The target is a bacterial MaoC-like acyl dehydratase.

Target sequence: MEIGEVLPEFTCPPVTRTQLALFAGASGDHNPIHVDEDAAKASGLPGAIIHGMLSMAVLGQLVTGWVPQKNLRSFATRFAAMNYPGDAIICRGKVVGKCQEGGENLVDLELEAWNSRGEKTLAGSARVMLS

Starting nanobody, numbered sequentially along the chain: QVQLQESGGGLVQPGGSLRLSCAASGSLSDGDLLGWYRQPPGKQREWVATIISKGLTYYADSVKGRFAISRDNAKNTVYLQMNDLKPEDTAVYYCNANNMSYNSWGQGTQVTVSS

A model of the two together, with the target as the first chain:
């Protein structure tokens, strides 16, 4: 891998309200802004929004689809904009650094997620071991 | 960095059609997020349409069924076919292309829908 090399793109199809309800049950995040349009609008949002943790998990699949999960040394994200039901989640990654530590070849990644409305929703970073 | 140039704007009557083109100065990759945006008079720029890898398309509710985004890889060009135009569609239309390396905007093309 060379610095500036991009990972294979990962696109998650639009998240449905059913998937949000299932994720709310599985995650324990029952905040009504994720499943109830009226509650989200009453909170000042244009409609229901996707759980931040669900979006983060989708971005993580970009990395774990590229390398084994055991090789993932760090993964961090910062939320920047909302995802909504009906939006696709477009995940991208680029190699921004390389180093060798303790006999391991490490690669640093810059990560992004975008919604289908052209807004960056997550900014992230990861370090992976390639050996 | 690619440079983007829009064309095809103009004055049209309500119910009319226009086709906008956005020519890129370099190759657009399959991973590029390609979109059209518009800025109505006195308003902030708003999203209109997006085309992503594998040709999947997405539209703002206000234009669904009337507008169609497409791309021609051989010509490095993105299109916006606008049908059944309404006075509310009056705006400067901008093309955007972004990927991990750049986020490029065109200069815009004016669309005016007036009787």
């Amino acid at each position: 891998m060379e610095i500036g090399e991009v990972l294979p793109e990962f696109t998650c199809p639009p998240v449905t309200r059913t998937q949000l309800a299932l994720f709310a049950g599985a995650s324990g995040d029952h905040n009504p802004i994720h499943v109830d349009e009226d509650a989200a609008k009453a909170s000042g949002l244009p409609g229901a929004i996707i759980h931040g943790m669900l979006s983060m998990a989708v971005l993580g699949q970009l990395v774990t689809g590229w390398v084994p999960q055991k090789n993932l040394r760090s993964f961090a994200t910062r939320f920047a904009a909302m995802n909504y039901p009906g939006d696709a989640i477009i995940c991208r990654g680029k190699v921004v650094g390389k180093c060798q530590e303790g006999g391991e070849n490490l690669v640093d990644l810059e990560l992004e997620a975008w919604n289908s409305r052209g807004e960056k929703t997550l900014a992230g970073s990861a370090r992976v071991m390639l050996s | 960095q690619v440079q983007l140039q829009e064309s095809g704007g103009g004055l049209v009557q309500p119910g009319g059609s226009l086709r906008l083109s956005c020519a890129a100065s370099g190759s657009l990759s399959d991973g590029d997020l390609l979109g059209w945006y518009r800025q109505p008079p006195g308003k902030q720029r708003e999203w209109v349409a997006t085309i992503i890898s594998k040709g999947l398309t997405y539209y703002a509710d206000s234009v669904k069924g009337r507008f169609a985004i497409s791309r021609d890889n051989a010509k490095n060009t993105v299109y916006l076919q606008m049908n059944d135009l309404k006075p509310e569609d009056t705006a400067v239309y901008y093309c955007n292309a972004n990927n991990m390396s750049y986020n490029s905007w065109g200069q815009g093309t004016q669309v005016t829908v007036s009787s």

All structures and binding outcomes here are computer predictions, not measurements.

Trial 1. What follows from asparagine in place of Gly31 (CDR1) and threonine in place of Asn99 (CDR3) in the nanobody?

Result: Predicted affinity falls sharply. Both original residues only graze the target's Arg92, and Gly31 also its Glu9. The variant has no reliable binding pose, which such light contacts do not explain.

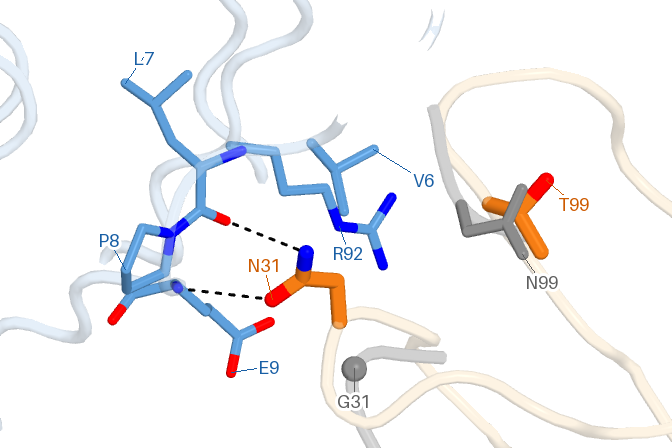
Asn31 and Thr99 near the target's Glu9 and Arg92, with old side chains gray, new ones orange and target residues blue. Throughout, dashed lines are the polar contacts of just the one model drawn; only those that persist from model to model count as bonds in the text.

Trial 2. How does the nanobody fare with leucine in place of Ile52, in CDR2?

Result: The predicted effect is positive, and this becomes the working design. Both isomers rest against Ile90 on a target strand. Leucine branches farther from the backbone, which may suit that hydrophobic surface better.

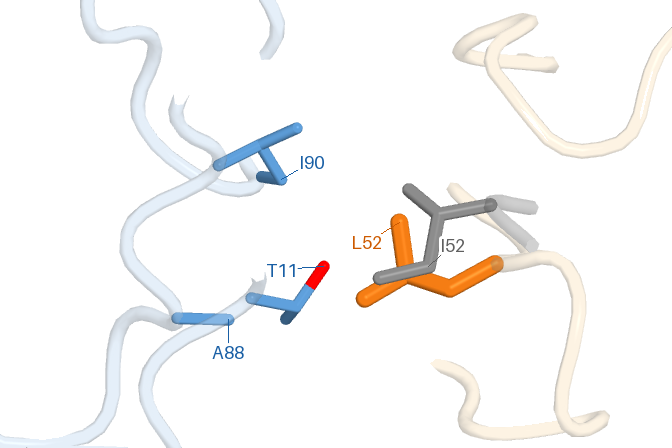
Leucine in place of Ile52, with the target's Thr11, Ala88 and Ile90.

Trial 3. What about arginine in place of Ser53 and phenylalanine in place of Tyr58, both in CDR2?

Result: Predicted affinity rises, so both mutations join the working design. Ser53 has no lasting contact, whereas Arg53 brings a positive charge just within reach of the target's Glu9. Phe58 keeps tyrosine's packing against the target's Pro14, Ala88 and Ser116, and the nanobody's Met100 gains contact with target Val6. Charge attraction may help, but neither mutation is tested alone.

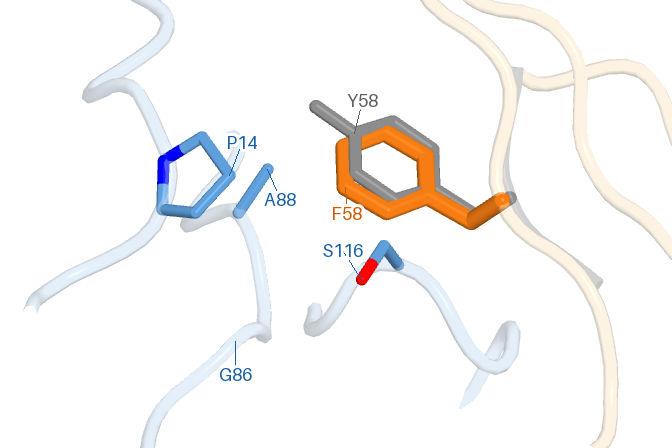
Phenylalanine in place of Tyr58, with the target's Pro14, Ala88 and Ser116.

Trial 4. In CDR1, what comes of isoleucine in place of Asp32 and tyrosine in place of Leu33?

Result: The predicted effect is strongly negative. Asp32 lies at the edge of the target's Arg92, and Leu33 nestles against its Ile90 and Trp114. No credible pose emerges for the variant, perhaps because of the lost charge, the bulkier ring or both.

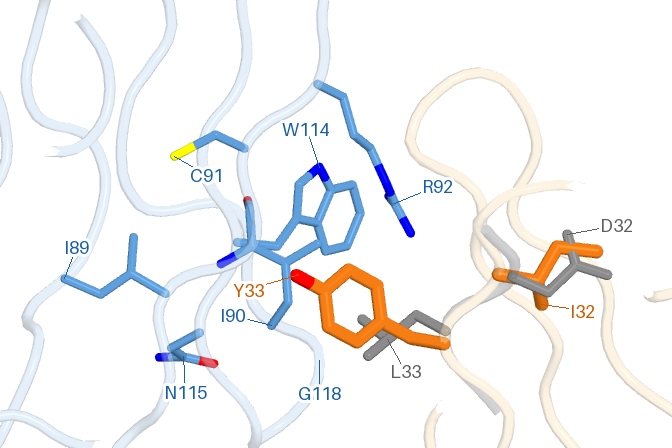
Ile32 and Tyr33 laid onto the earlier pose, beside the target's Ile90, Arg92 and Trp114.

Trial 5. Does serine in place of Gly31, in CDR1, make a difference?

Result: Predicted affinity holds level, and the working design stays as it is. Ser31 gives up glycine's faint contacts with the target's Glu9 and Arg92. Meanwhile the nanobody's Asp32 meets target Ile90 and its Arg53 forms a salt bridge with Glu9, to no net benefit.

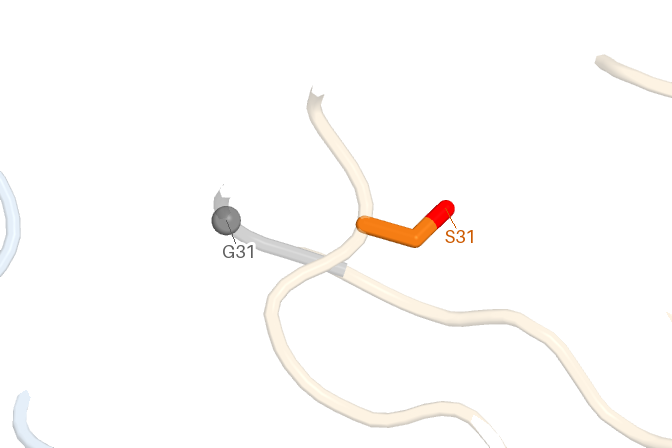
Serine in place of Gly31, with the old binder laid onto the new pose and no target residue near enough to draw.

Trial 6. What happens with glutamate in place of Asp32 and phenylalanine in place of Leu33, in CDR1?

Result: Predicted affinity falls. Glu32, like aspartate, only brushes the target's Arg92, but Phe33 leaves leucine's partners, Ile90 and Trp114, for the target's Gly118. The nanobody's Thr50 and Met100 also lose their packing against target Ser116 and Val6, respectively. The ring may fit poorly where leucine sits, though glutamate could contribute.

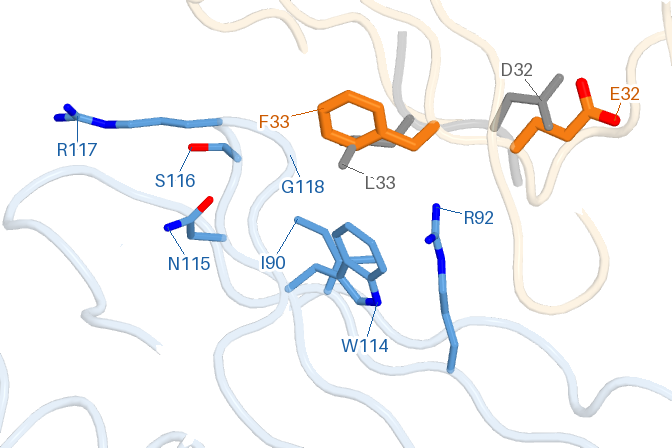
Glu32 and Phe33, with the target's Ile90, Arg92, Trp114 and Gly118.

Trial 7. What is the effect of methionine in place of Asn98, in CDR3?

Result: This single mutation brings a large fall in predicted affinity. Asn98 hydrogen-bonds to the target's Arg92, with both side chain and backbone involved, while the variant finds no dependable pose. Methionine is longer and lacks the amide, suggesting that this spot favors a compact polar residue.

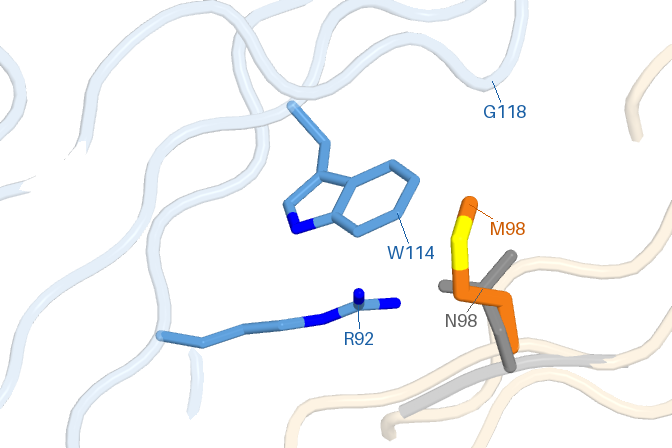
Methionine in place of Asn98, laid onto the earlier pose near the target's Arg92 and Trp114.

Trial 8. How does CDR1 respond to serine in place of Gly31 together with asparagine in place of Leu34?

Result: The predicted effect is positive, and both mutations are carried forward. Neither new residue keeps a steady hold on the target, nor does the original Leu34. The nanobody's Arg53 gains a salt bridge to target Glu9, and the backbone hydrogen bond with target Arg92 shifts from Asn98 to Asn99. Since Ser31 alone is neutral, Asn34 appears to matter, alone or with serine, perhaps by adjusting how the loops sit.

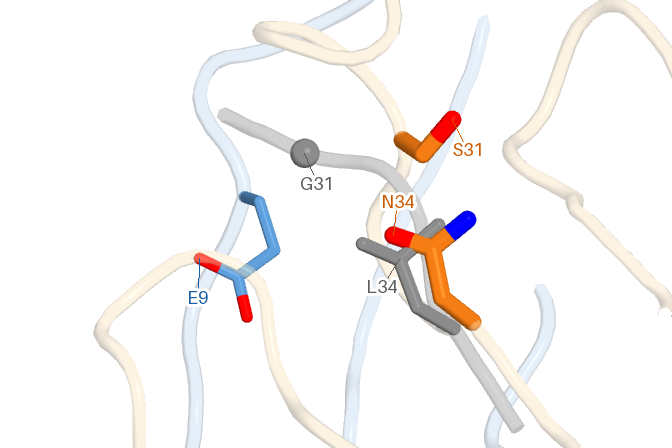
Ser31 and Asn34, shown with the target's Glu9.

Trial 9. What about methionine in place of Leu33 (CDR1) and aspartate in place of Asn98 (CDR3)?

Result: Predicted affinity drops steeply. Asp98 turns the hydrogen bond with the target's Arg92 into a salt bridge, but Met33 keeps target Trp114 while losing Ile90. The nanobody's Thr50 stops packing against target Ser116, and its Arg53 loses the bridge to Glu9. The new charge pair seemingly cannot offset these losses, and neither mutation can be singled out.

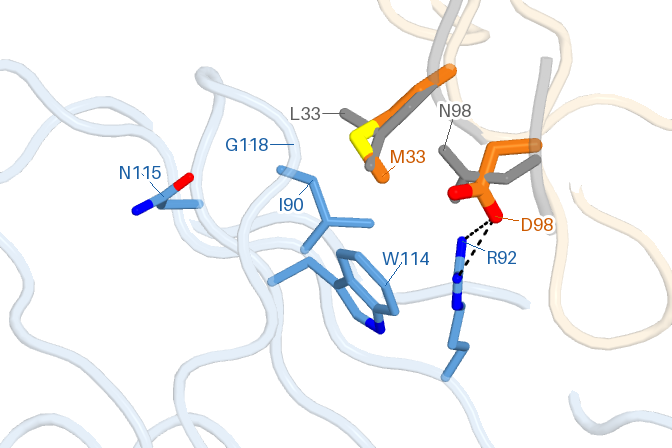
Met33 and Asp98, with the target's Ile90, Arg92 and Trp114.

Trial 10. What does asparagine in place of Asp32, in CDR1, do?

Result: The predicted effect is neutral, leaving the working design unchanged. Asp32 now forms a salt bridge with the target's Arg92 but presses against its like-charged Glu9. Asn32 hydrogen-bonds to both, so the lost attraction and the relieved repulsion probably cancel.

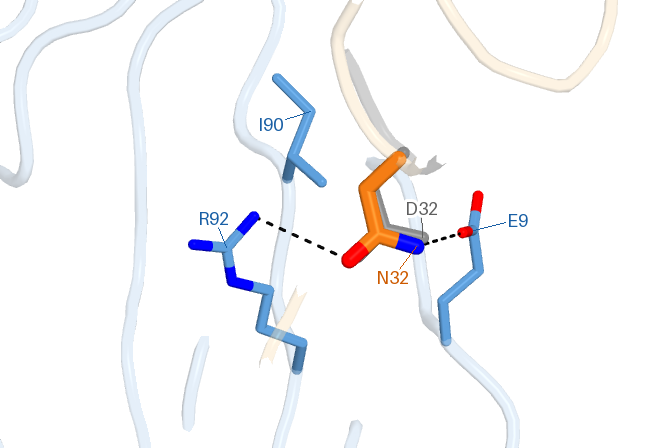
Asparagine in place of Asp32, with the target's Glu9, Ile90 and Arg92.

Trial 11. What follows from glutamine in place of Leu33 (CDR1) and histidine in place of Thr50 (CDR2)?

Result: The predicted effect is heavily negative. Leu33 covers the target's Ile90 and Trp114, while Thr50 fits against its Ser116 and hydrogen-bonds to that residue's backbone. The variant cannot be placed with confidence. A polar amide on the hydrophobic patch or a ring crowding the target loop could be responsible.

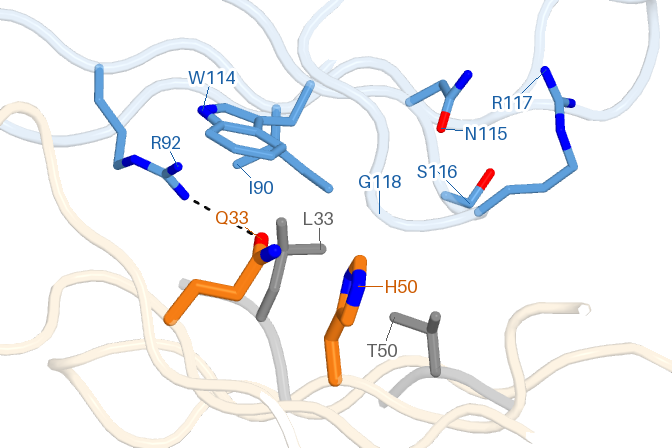
Gln33 and His50, with the target's Ile90, Trp114 and Ser116.

Trial 12. How does the design fare with tyrosine in place of Phe58 (CDR2) and tyrosine in place of Ser101 (CDR3)?

Result: Predicted affinity is about the same, and neither mutation is kept. Tyr58 retains the target's Ala88 and Ser116 but loses Pro14. Where Ser101 skims target Val6, Tyr101 packs against it and hydrogen-bonds to the target's Gly4 backbone. Elsewhere, the nanobody's Trp47 gains contact with Ser116, and Asn98 takes over from Leu33 against target Trp114. Gains and losses appear to balance.

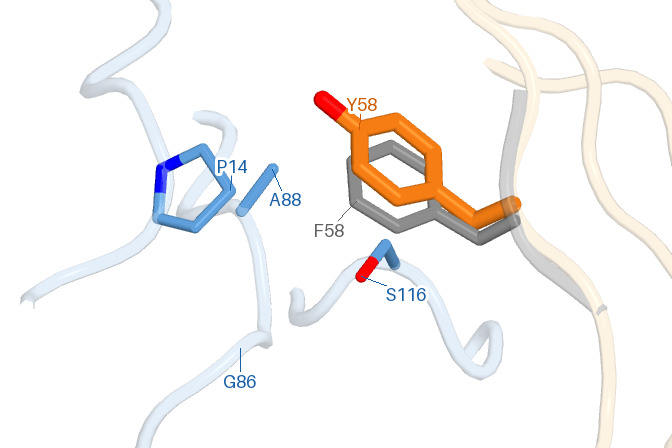
Tyrosine in place of Phe58, with the target's Pro14, Ala88 and Ser116.

Trial 13. In CDR3, what comes of tryptophan in place of Asn98 and glutamate in place of Asn99?

Result: A large fall in predicted affinity follows. Both asparagines hydrogen-bond to the target's Arg92, Asn99 by a backbone bond, and their replacements yield no trustworthy pose. Tryptophan may be too big, and glutamate may be repelled by the target's nearby Glu112.

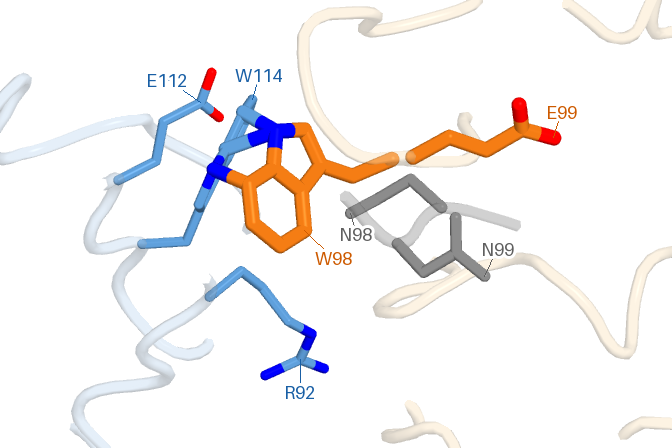
Trp98 and Glu99, with the target's Arg92, Glu112 and Trp114.

Trial 14. What happens with glutamate in place of Leu33 (CDR1) and histidine in place of Arg53 (CDR2)?

Result: Predicted affinity falls a long way, and no convincing pose remains. Glutamate would put a charge where leucine meets the target's Ile90 and Trp114. Histidine, shorter and mostly uncharged, is unlikely to sustain arginine's salt bridge with target Glu9. Either could account for the loss.

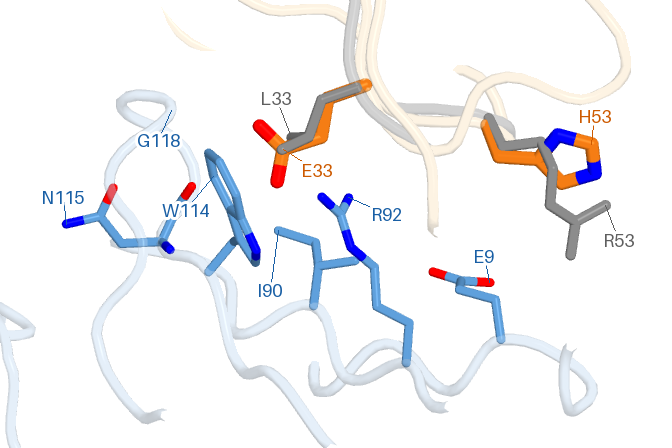
Glu33 and His53 laid onto the earlier pose, near the target's Glu9, Ile90 and Trp114.

Trial 15. What about tryptophan in place of Leu33 (CDR1) and serine in place of Phe58 (CDR2)?

Result: The predicted effect is negative. Trp33 keeps the target's Ile90 and Trp114 and adds Arg92 and Gly118, but Ser58 abandons target Pro14 and Ala88 and hardly reaches Ser116. The nanobody's Trp47 replaces Thr50 in packing against Ser116, while the Arg53 salt bridge and Asn99 backbone bond disappear. Losing the ring at 58 may be costly, or tryptophan may push its neighbors out of position.

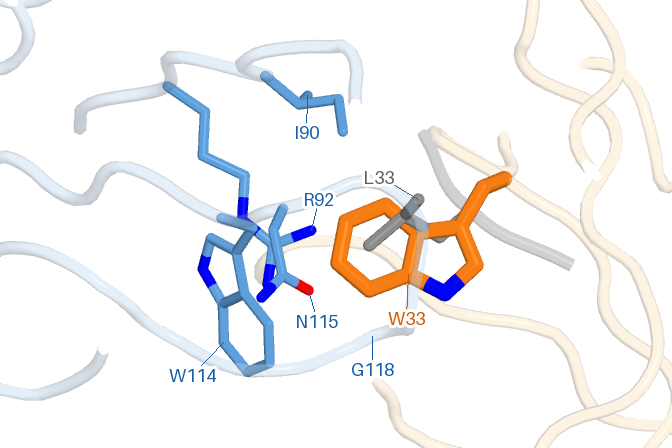
Tryptophan in place of Leu33, with the target's Ile90, Arg92, Trp114 and Gly118.

The best design comes from trial 8 and carries Ser31, Asn34, Leu52, Arg53 and Phe58. Its predicted affinity is far above that of the start, and its interface is modelled with moderate confidence.

Final sequence: QVQLQESGGGLVQPGGSLRLSCAASGSLSDSDLNGWYRQPPGKQREWVATILRKGLTFYADSVKGRFAISRDNAKNTVYLQMNDLKPEDTAVYYCNANNMSYNSWGQGTQVTVSS

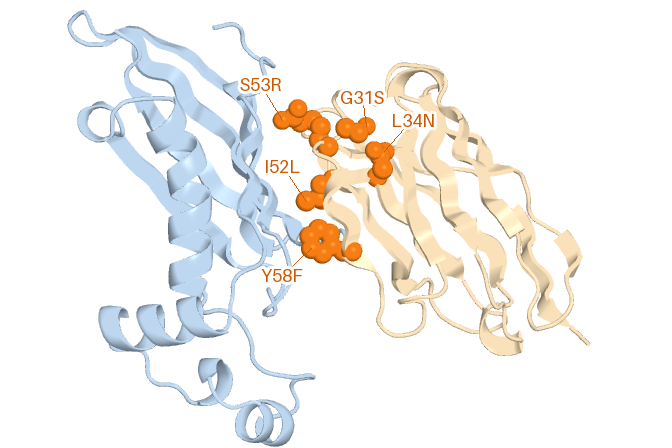
The final complex, with the target pale blue, the nanobody pale orange and the mutated side chains as orange spheres.

The predictions favor a binder that covers the target's Ile90 and Trp114 with medium-sized aliphatic side chains, here Leu33 and Leu52. Around the target's Arg92 they favor compact polar residues: asparagine at 98 and 99, and aspartate or asparagine at 32. Arg53 complements target Glu9, and Asn34 with Ser31 seems to help indirectly.

Along the target's loops, the favored arrangement has an aromatic ring at 58 against Ala88 and Ser116, the small Thr50 bonded to the Ser116 backbone, and framework Trp47 against Arg117. Met100, never varied, lies across the target's Val6, Arg92 to Lys94, Glu110 and Glu112.

The predictions argue against long or bulky residues at 98, and against aromatic, polar or charged replacements for Leu33, although every change at 33 comes paired with another mutation. They give no reward for an extra salt bridge or broader packing when established contacts are lost along the way.